# An antibody Fv against a Novosphingobium TonB C-terminal domain

An arginine projecting from a helix was the landmark of this site: in the starting model, tyrosines from the antibody heavy chain (HC) and aspartates from the light chain (LC) converged on it. It belonged to the target, a TonB C-terminal domain-containing protein from Novosphingobium. All structures and effects were computed rather than measured, each effect reflecting how a prediction model rated the interface.

Target sequence: MMKTAKTLALGLFAAACVAGPAHAQSVDWIRQVTRTIASKQTYPKAAQARGEEGTAKVKIYVAASGAVERAELVTPSGSTSLDREALALPSRTGSVPPPPGGATSVTVPITWKLL

Starting Fv: VH: EVQLVQSGAEVKKPGESLKISCQAFGYTFTGSPIEWIRQMPGQGLEWIGLIRPYNSKTNYNENFKGQATLSADKSSSTAYLQWSSLKASDTAMYFCARRIYSTETGYTIAYWGQGTMVTVSS VL: DVVMTQTPLSLPVTPGEPASISCTSGQSLVDSDGDTFLHWYLQKPGQSPKLLIYKVSNRESGVPDRFSGSGSGTDFTLKISRVEAEDVGVYFCSQADDDTTTFGQGTKLEIK

A model of the two together, with the target as the first chain:
């Protein structure tokens, strides 16, 4: 029986940085960002075929409008295929809910697990 | 801003070893591979290898296995190139560089260190 | 593993005239997703290389539109429509995969 791939996005991280209004973040906003990104997550076929799993942490730069401007990898997953998807996913999402304190960055975990 | 700062120029004798440092600024060091490239005087670019600082995983150009050793110190955001038993033919400019990936560009070497000139002479 | 061959290796050009550089790979550079990670770098005298063209034909920010890239599969071309004095340097094509980078030999562009 072929393994069914499921993706898990666990809301996790606030960087509550106080360098002015642009850095205000809330647990609720981070949770919304995580859910929005998770809704667009896919399992790369090459990683699925090789049985690769892991969690990448990605820092996402978000404009005041909620537009996703760019992403950078903070913690690799251990799989190059998963890391490429982790970096592509924020752009494919396009936008997240507007950050309450204006433009900011947030680090989110993205998890791939085979069941 | 993203910057890679390499250690200064070195003059070496044949048989000596080399250790070049490359300190990263302006990005999360553990998130991107560091590539090492050398350029002999008047010659092209030779890829030496790459290291992934998060787990120290390396991949080397086959021609330099046994001579080049790549390492990284996460706490100081510094990558190192070590070269054993230098020969006069190892006289070159040595670069470190940050490899990035994006869906727009693919894999590119977007940011280069200033280079470290190594002269090996008797 | 992938061999990248550039021609010419030396390219003297009169200012205002066009220049063309060829890069040929030993195997197709089209990946499984249909992308071609063929890039061009320029190393000006005394400087580190800088990205000029990415994915065959896309100019990096700040690169003048007199630079254009084209090609597919195994054969690629960099063109400069009108060479200027500031264009002097060594041009490298490259390809990369997950774990490696390969460079062509370089083409030294000079003003004659």
């Amino acid at each position: 029986m072929m393994k069914t791939a499921k993706t898990l996005a666990l809301g996790l991280f606030a960087a509550a940085c106080v360098a002015g209004p642009a850095h205000a973040q809330s647990v609720d906003w981070i949770r919304q960002v995580t859910r929005t990104i998770a809704s667009k997550q896919t399992y790369p076929k090459a990683a699925q075929a090789r049985g690769e799993e892991g969690t990448a942490k990605v820092k996402i730069y978000v404009a005041a409008s909620g537009a996703v401007e760019r992403a950078e990898l903070v913690t690799p997953s251990g799989s190059t295929s998963l890391d490429r998807e982790a970096l592509a996913l924020p752009s494919r999402t396009g936008s997240v809910p507007p950050p309450p304190g204006g433009a900011t960055s947030v680090t989110v975990p993205i998890t791939w697990k085979l069941l | 801003e993203v910057q890679l700062v390499q250690s200064g120029a070195e003059v070496k004798k044949p048989g000596e070893s080399l250790k070049i440092s490359c300190q990263a600024f302006g990005y999360t060091f553990t998130g991107s591979p560091i590539e090492w490239i050398r350029q002999m005087p008047g010659q092209g670019l030779e890829w030496i290898g790459l290291i992934r600082p998060y787990n120290s995983k390396t991949n080397y150009n086959e021609n330099f296995k046994g001579q080049a050793t790549l390492s990284a110190d996460k706490s100081s955001s510094t990558a190192y190139l070590q070269w054993s038993s230098l020969k006069a033919s190892d006289t070159a400019m040595y670069f470190c560089a940050r490899r990035i990936y994006s869906t727009e560009t693919g894999y590119t070497i977007a940011y280069w260190g200033q280079g470290t000139m190594v002269t090996v002479s008797s | 593993d992938v061999v990248m061959t550039q021609t010419p290796l030396s390219l003297p050009v009169t200012p205002g005239e066009p220049a063309s550089i060829s890069c040929t790979s030993g195997q197709s550079l089209v990946d499984s997703d249909g992308d071609t990670f063929l890039h061009w770098y320029l190393q000006k005298p005394g400087q580190s290389p800088k990205l000029l063209i990415y994915k065959v034909s896309n100019r990096e920010s700040g690169v003048p539109d007199r630079f254009s890239g084209s090609g597919s599969g195994t054969d690629f071309t960099l063109k400069i429509s009108r060479v200027e004095a500031e264009d002097v340097g060594v041009y490298f094509c490259s390809q990369a995969d997950d774990d490696t980078t390969t460079f062509g030999q370089g083409t030294k562009l000079e003003i004659k």

Numbering is sequential along each chain. Antibody residues carry the prefix HC or LC, and unprefixed residues are the target's.

At the outset, HC Y101 and HC Y107 lay against that arginine, R84, while LC D31 and LC D98 formed salt bridges with it. Along the same helix, HC Y101 also met L87, HC T103 met A88 and LC D98 met T80. On the neighbouring strand, HC T28 hydrogen-bonded to E72 and rested on V74, whose backbone was bonded to HC T30. HC Y54 covered T75 and the loop residue P76. Each mutant was built on, and compared with, the best design so far, called the baseline.

## 1. HC G31H, HC R52K and LC D98N

HC G31 in CDR-H1 grazed L73 and V74, and HC R52 in CDR-H2 grazed T80. LC D98 in CDR-L3 rested on T80 and paired with R84. The mutant scored far below the starting design and was dropped. The model could not place it reliably. Neutralizing a partner of R84 or crowding the strand with histidine could have been responsible, but the effects were not separable.

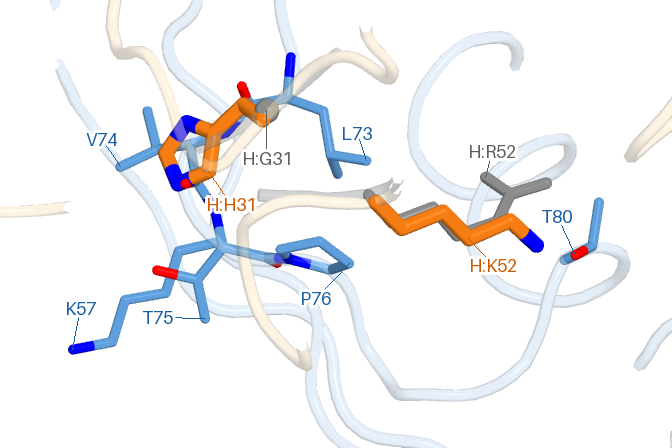
HC G31H and HC R52K overlaid on the earlier pose, with old side chains in gray, new ones in orange and target residues, including L73, V74 and T80, in blue. Each close-up shows one of several predicted models, with close polar atoms joined by dashes; the text goes by what most predictions agree on, which may be fewer bonds.

## 2. HC R52K, HC S102A and HC E104D

HC R52 had only its marginal contact with T80, and neither HC S102 nor HC E104, both in CDR-H3, touched the target consistently. Together the substitutions were predicted to strengthen binding, and this mutant became the baseline.

The pose shifted. HC A102 settled against E72 and HC D104 formed a salt bridge with R70, while HC K52 had no lasting contact. Elsewhere, HC R98 gained a salt bridge to E72, and HC Y101 now lay against L73 and bonded to it backbone to backbone. In exchange, HC T28 and HC T30 lost their contacts with V74, and HC Y54 left T75. The gain probably came from CDR-H3 engaging the strand with complementary charges, although no single substitution could be credited.

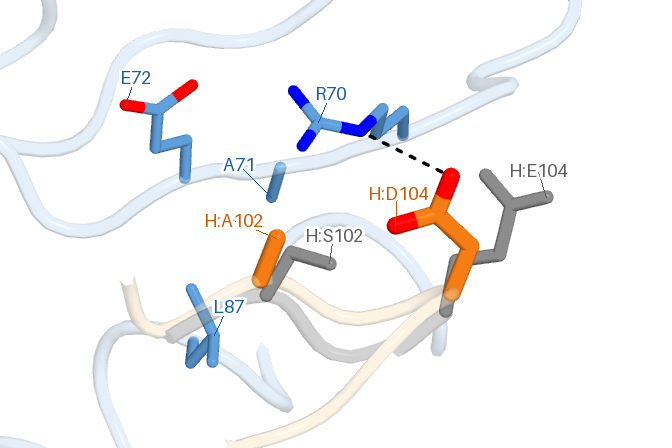
HC S102A and HC E104D beside R70, A71, E72 and L87, with the earlier binder overlaid on the mutant's pose.

## 3. HC I100F and HC Y101F

In CDR-H3, HC I100 only brushed R70 and E72, whereas HC Y101 spanned strand and helix, touching L73, R84 and L87. The double phenylalanine mutant was much less likely to bind, by the model, and was not kept. No dependable pose emerged. Either the tyrosine hydroxyl mattered or the loop could not accommodate a ring in place of isoleucine, or perhaps both.

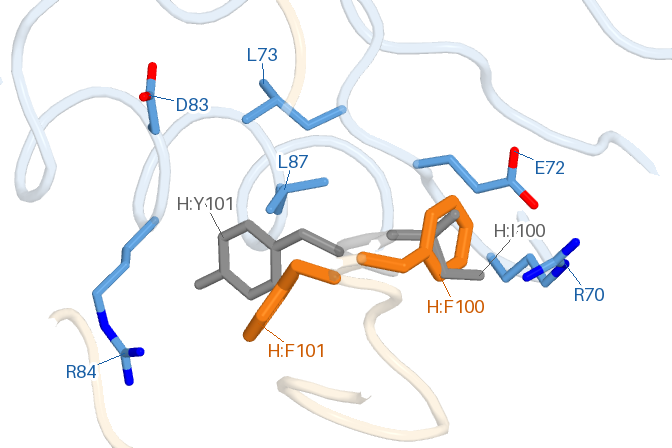
HC I100F and HC Y101F near R70, E72, L73, R84 and L87.

## 4. HC A102E

The methyl group of HC A102 sat against E72. Glutamate here was predicted to weaken binding greatly, so alanine stayed. The placement of the complex became uncertain, plausibly because a longer, negatively charged side chain had been set beside a target carboxylate.

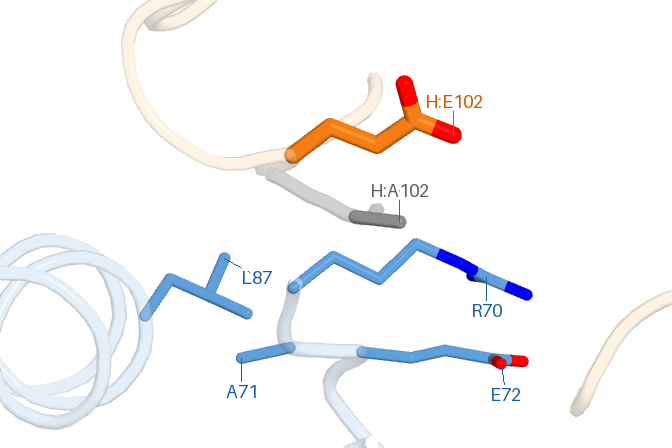
HC A102E with R70, A71, E72 and L87.

## 5. HC T108V

HC T108, late in CDR-H3, made no persistent contact with the target. The valine mutant scored far above the baseline and replaced it.

Valine made no persistent contact either, and the only change noted at the interface was the loss of the salt bridge from LC D98 to R84. The contacts therefore did not explain the gain. Valine has nearly the shape of threonine, with a methyl in place of the hydroxyl, and may have steadied the loop through packing within the antibody.

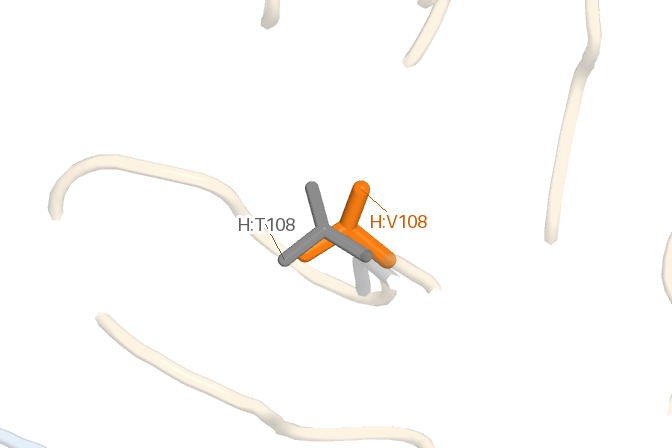
HC T108V, with no target residue near enough to be drawn.

## 6. HC D104E and HC V108T

These substitutions restored two starting residues. HC D104 had been paired with R70, while HC V108 lay off the interface. The mutant fell far below the baseline and was discarded. It had no well-defined pose. Undoing the valine substitution might alone have accounted for this, so the result did not establish whether R70 preferred aspartate to glutamate.

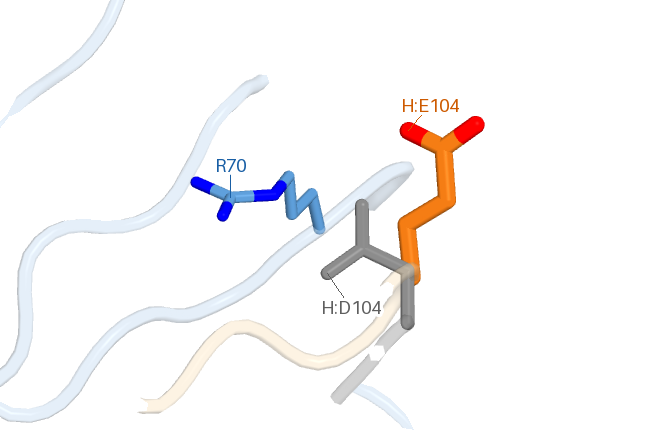
HC D104E beside R70, overlaid on the earlier pose.

## 7. HC A102N

Asparagine replaced HC A102, the alanine resting on E72. Predicted binding weakened sharply, and the baseline stood. The model found no convincing arrangement. Because asparagine is neutral, charge repulsion could not explain both this result and that of glutamate. Limited room for a larger polar side chain was the likelier common cause.

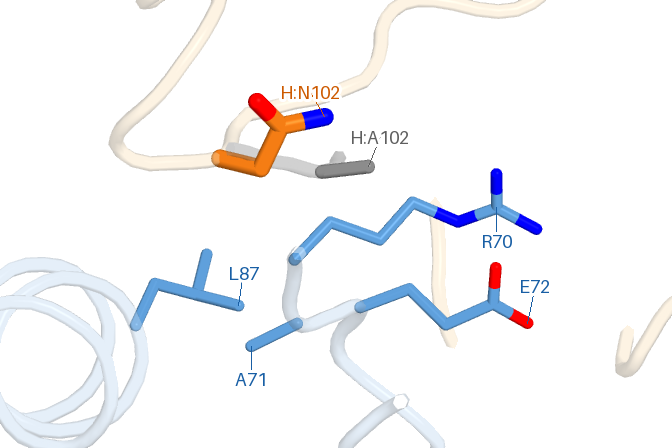
HC A102N near R70, A71, E72 and L87.

## 8. HC R98Y

HC R98, at the base of CDR-H3, formed a salt bridge with E72. With tyrosine there, the model judged binding far less likely, and arginine was retained. The mutant could not be positioned with confidence. Tyrosine offers a hydrogen bond but no positive charge, which suggested that E72 needed a cationic partner.

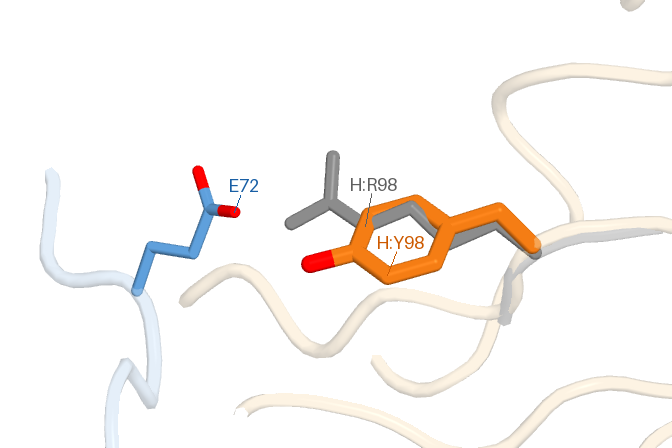
HC R98Y and E72, overlaid on the earlier pose.

## 9. HC T103H

In the baseline, HC T103 of CDR-H3 hydrogen-bonded to the backbone of A71 through both its main chain and its hydroxyl, and it nestled against A71 and L87. The histidine mutant scored much lower and was set aside. Its pose was unresolved. An imidazole ring was probably too large to reproduce the close approach of a hydroxyl to the strand.

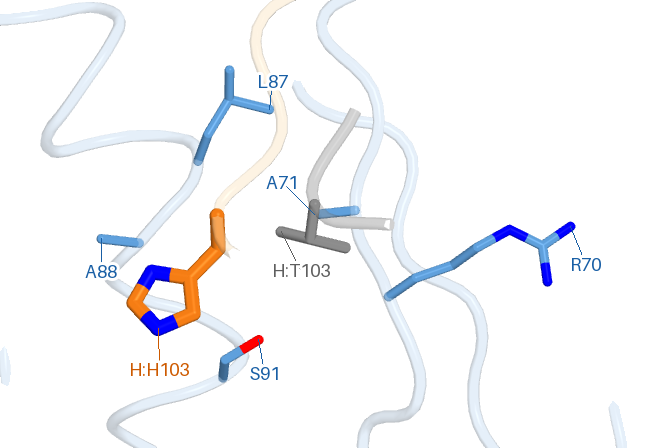
HC T103H among R70, A71, L87, A88 and S91.

## 10. HC Y54W, HC Y101G and LC D98Y

HC Y54 in CDR-H2 lay on P76, HC Y101 contacted L73, R84 and L87, and LC D98 now hydrogen-bonded to T80. The combination was predicted to weaken binding severely and was not carried forward. No reliable complex was obtained. Removing the ring between strand and helix was a plausible cause, though either enlarged side chain could have contributed.

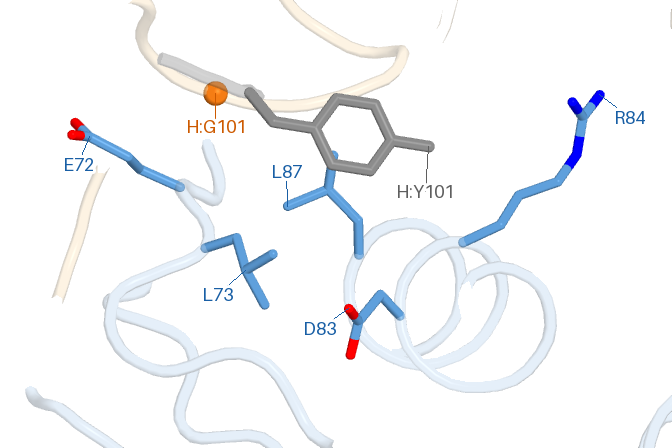
HC Y101G near L73, R84 and L87, overlaid on the earlier pose.

## 11. HC Y101E and HC A102D

Acidic residues replaced HC Y101, which touched L73, R84 and L87, and HC A102, which touched E72. This mutant was far less likely to bind, by the model, leaving the baseline unchanged. It adopted no clear pose. Although glutamate could in principle pair with R84, it would suit the leucines poorly, and aspartate probably both crowded and repelled E72.

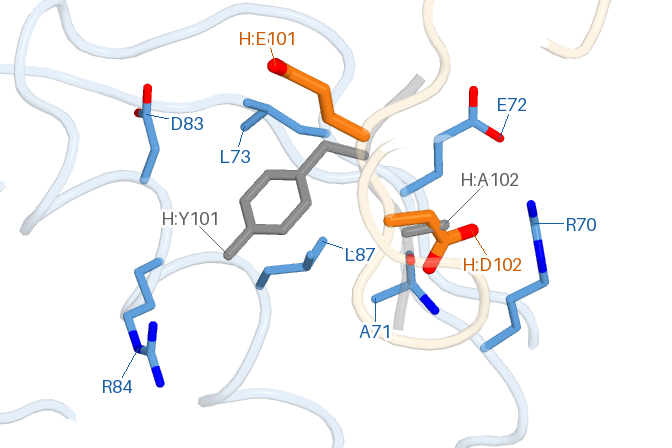
HC Y101E and HC A102D near E72, L73, R84 and L87, overlaid on the earlier pose.

## 12. LC D31Y and LC D98L

LC D31 in CDR-L1 no longer had a stable target contact, while LC D98 touched and hydrogen-bonded to T80. The mutant scored far below the baseline and was dropped. The model left its placement in doubt. The leucine side chain could not have kept the bond to T80, and losing negative charge may also have reduced the attraction to R84.

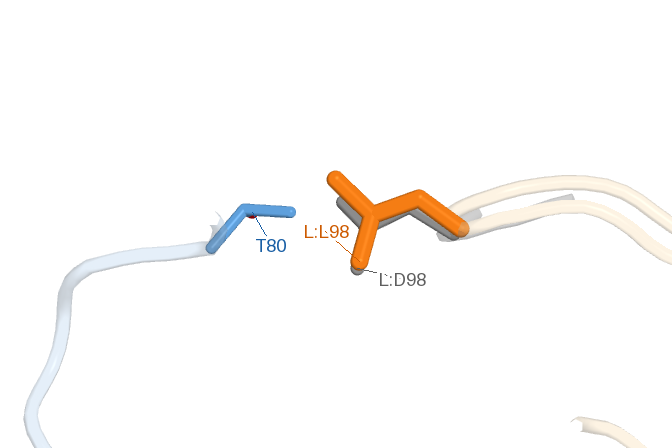
LC D98L beside T80, overlaid on the earlier pose.

## 13. HC T103S and LC D97S

HC T103 held the backbone of A71 and touched L87, whereas LC D97 in CDR-L3 had no regular target partner. The pair of serines was predicted to strengthen binding, and both entered the baseline.

HC S103 preserved the hydrogen bonds and packing with A71 but no longer leaned on L87. LC S97 remained without a steady contact. Taken with the histidine result, this suggested that a small hydroxyl side chain suited A71 and that the threonine methyl was dispensable. No new contact explained the gain, which could have come from either substitution.

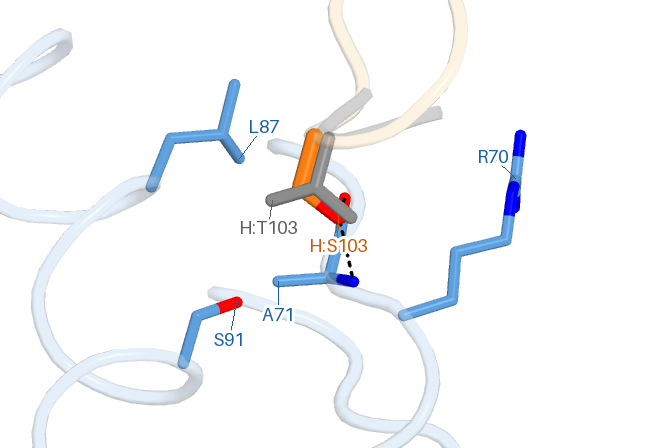
HC T103S with R70, A71, L87 and S91.

## 14. HC G31F, HC D104H and HC T105V

HC G31 skimmed V74, T75 and P76. HC D104 formed the salt bridge with R70, which its CDR-H3 neighbour HC T105 touched only lightly. The model rated this mutant much less likely to bind, and it was not adopted. Its pose was uncertain. Loss of the ion pair and a bulky ring beside the strand were both credible causes.

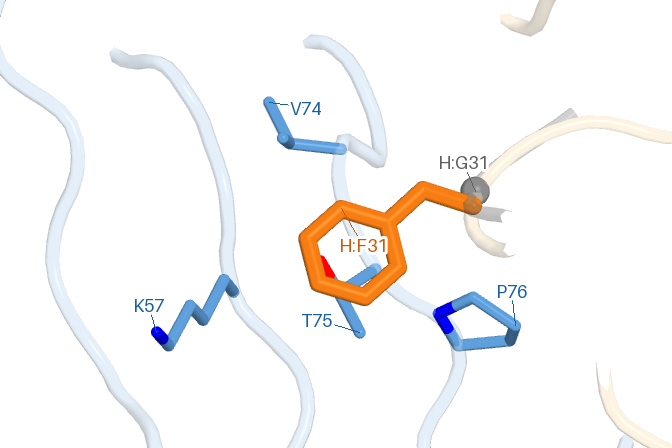
HC G31F near K57, V74, T75 and P76, overlaid on the earlier pose.

## 15. HC D104P

HC D104, which lay against R70 and paired with its charge, was changed alone. Proline scored far below aspartate, which was kept. The new residue scarcely reached R70, and neighbouring HC S103 lost its packing and side-chain hydrogen bond with A71. Beyond removing the charge, the rigid ring probably distorted this stretch of the loop.

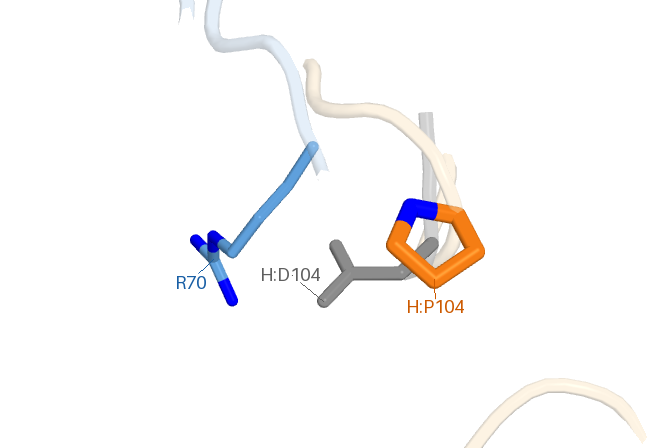
HC D104P beside R70.

## 16. HC D104W

Tryptophan replaced HC D104, the salt-bridge partner of R70. It was predicted to weaken binding greatly, and the baseline was retained. The indole spread over Y61, R70 and A71, but the salt bridge was gone. Broader packing apparently could not replace the charge pair, a loss shared with the proline mutant.

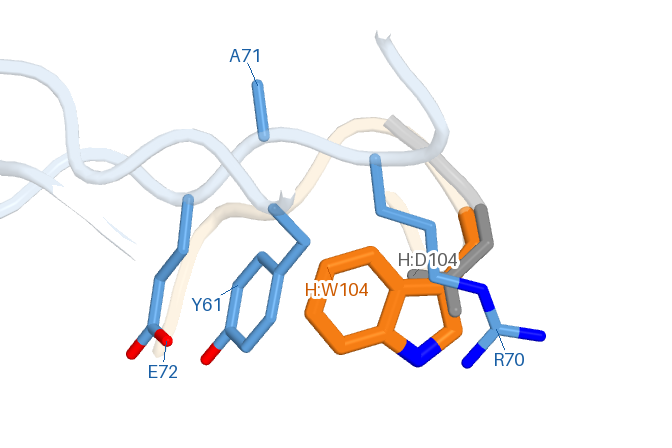
HC D104W with Y61, R70, A71 and E72.

## The resulting design

Mutant 13 was the best overall and scored far above the start. It carried HC R52K, HC S102A, HC T103S, HC E104D, HC T108V and LC D97S, and its interface was predicted with confidence.

Final Fv: VH: EVQLVQSGAEVKKPGESLKISCQAFGYTFTGSPIEWIRQMPGQGLEWIGLIKPYNSKTNYNENFKGQATLSADKSSSTAYLQWSSLKASDTAMYFCARRIYASDTGYVIAYWGQGTMVTVSS VL: DVVMTQTPLSLPVTPGEPASISCTSGQSLVDSDGDTFLHWYLQKPGQSPKLLIYKVSNRESGVPDRFSGSGSGTDFTLKISRVEAEDVGVYFCSQASDDTTTFGQGTKLEIK

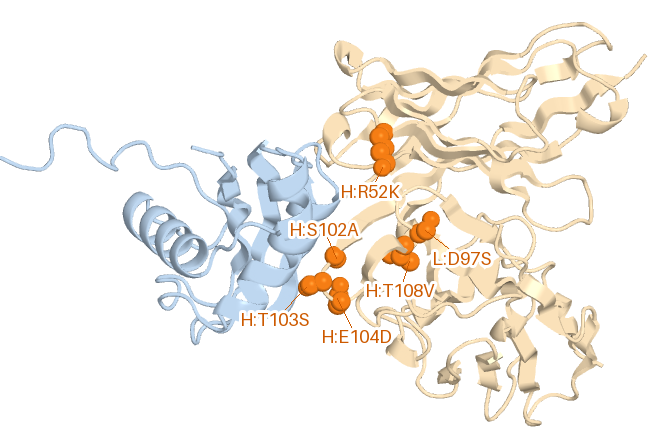
The whole final complex, with the target in pale blue, the binder in pale orange and side chains that differ from the start as orange spheres.

## What the target wanted from a binder

The predictions favored a CDR-H3 laid along the strand from R70 to L73, with backbone hydrogen bonds from HC Y101 to L73 and from HC S103 to A71. Complementary charges flanked these bonds: arginine at HC 98 for E72, and aspartate at HC 104 for R70. Between them, the favored side chains were a compact alanine at HC 102 and a small hydroxyl donor at HC 103. Tyrosine at HC 101 linked L73 to R84 and L87, although it was never varied alone.

At the edges of the final interface, HC Y54 covered P76 and LC D33 paired with R84. Away from the contacts, the model strongly preferred valine to threonine at HC 108.

The predictions disfavored larger polar residues at HC 102, histidine at HC 103, tyrosine at HC 98, and proline or tryptophan at HC 104. Mutants that enlarged HC G31 or replaced LC D98 also scored poorly, but always alongside other substitutions, so those warnings were less certain.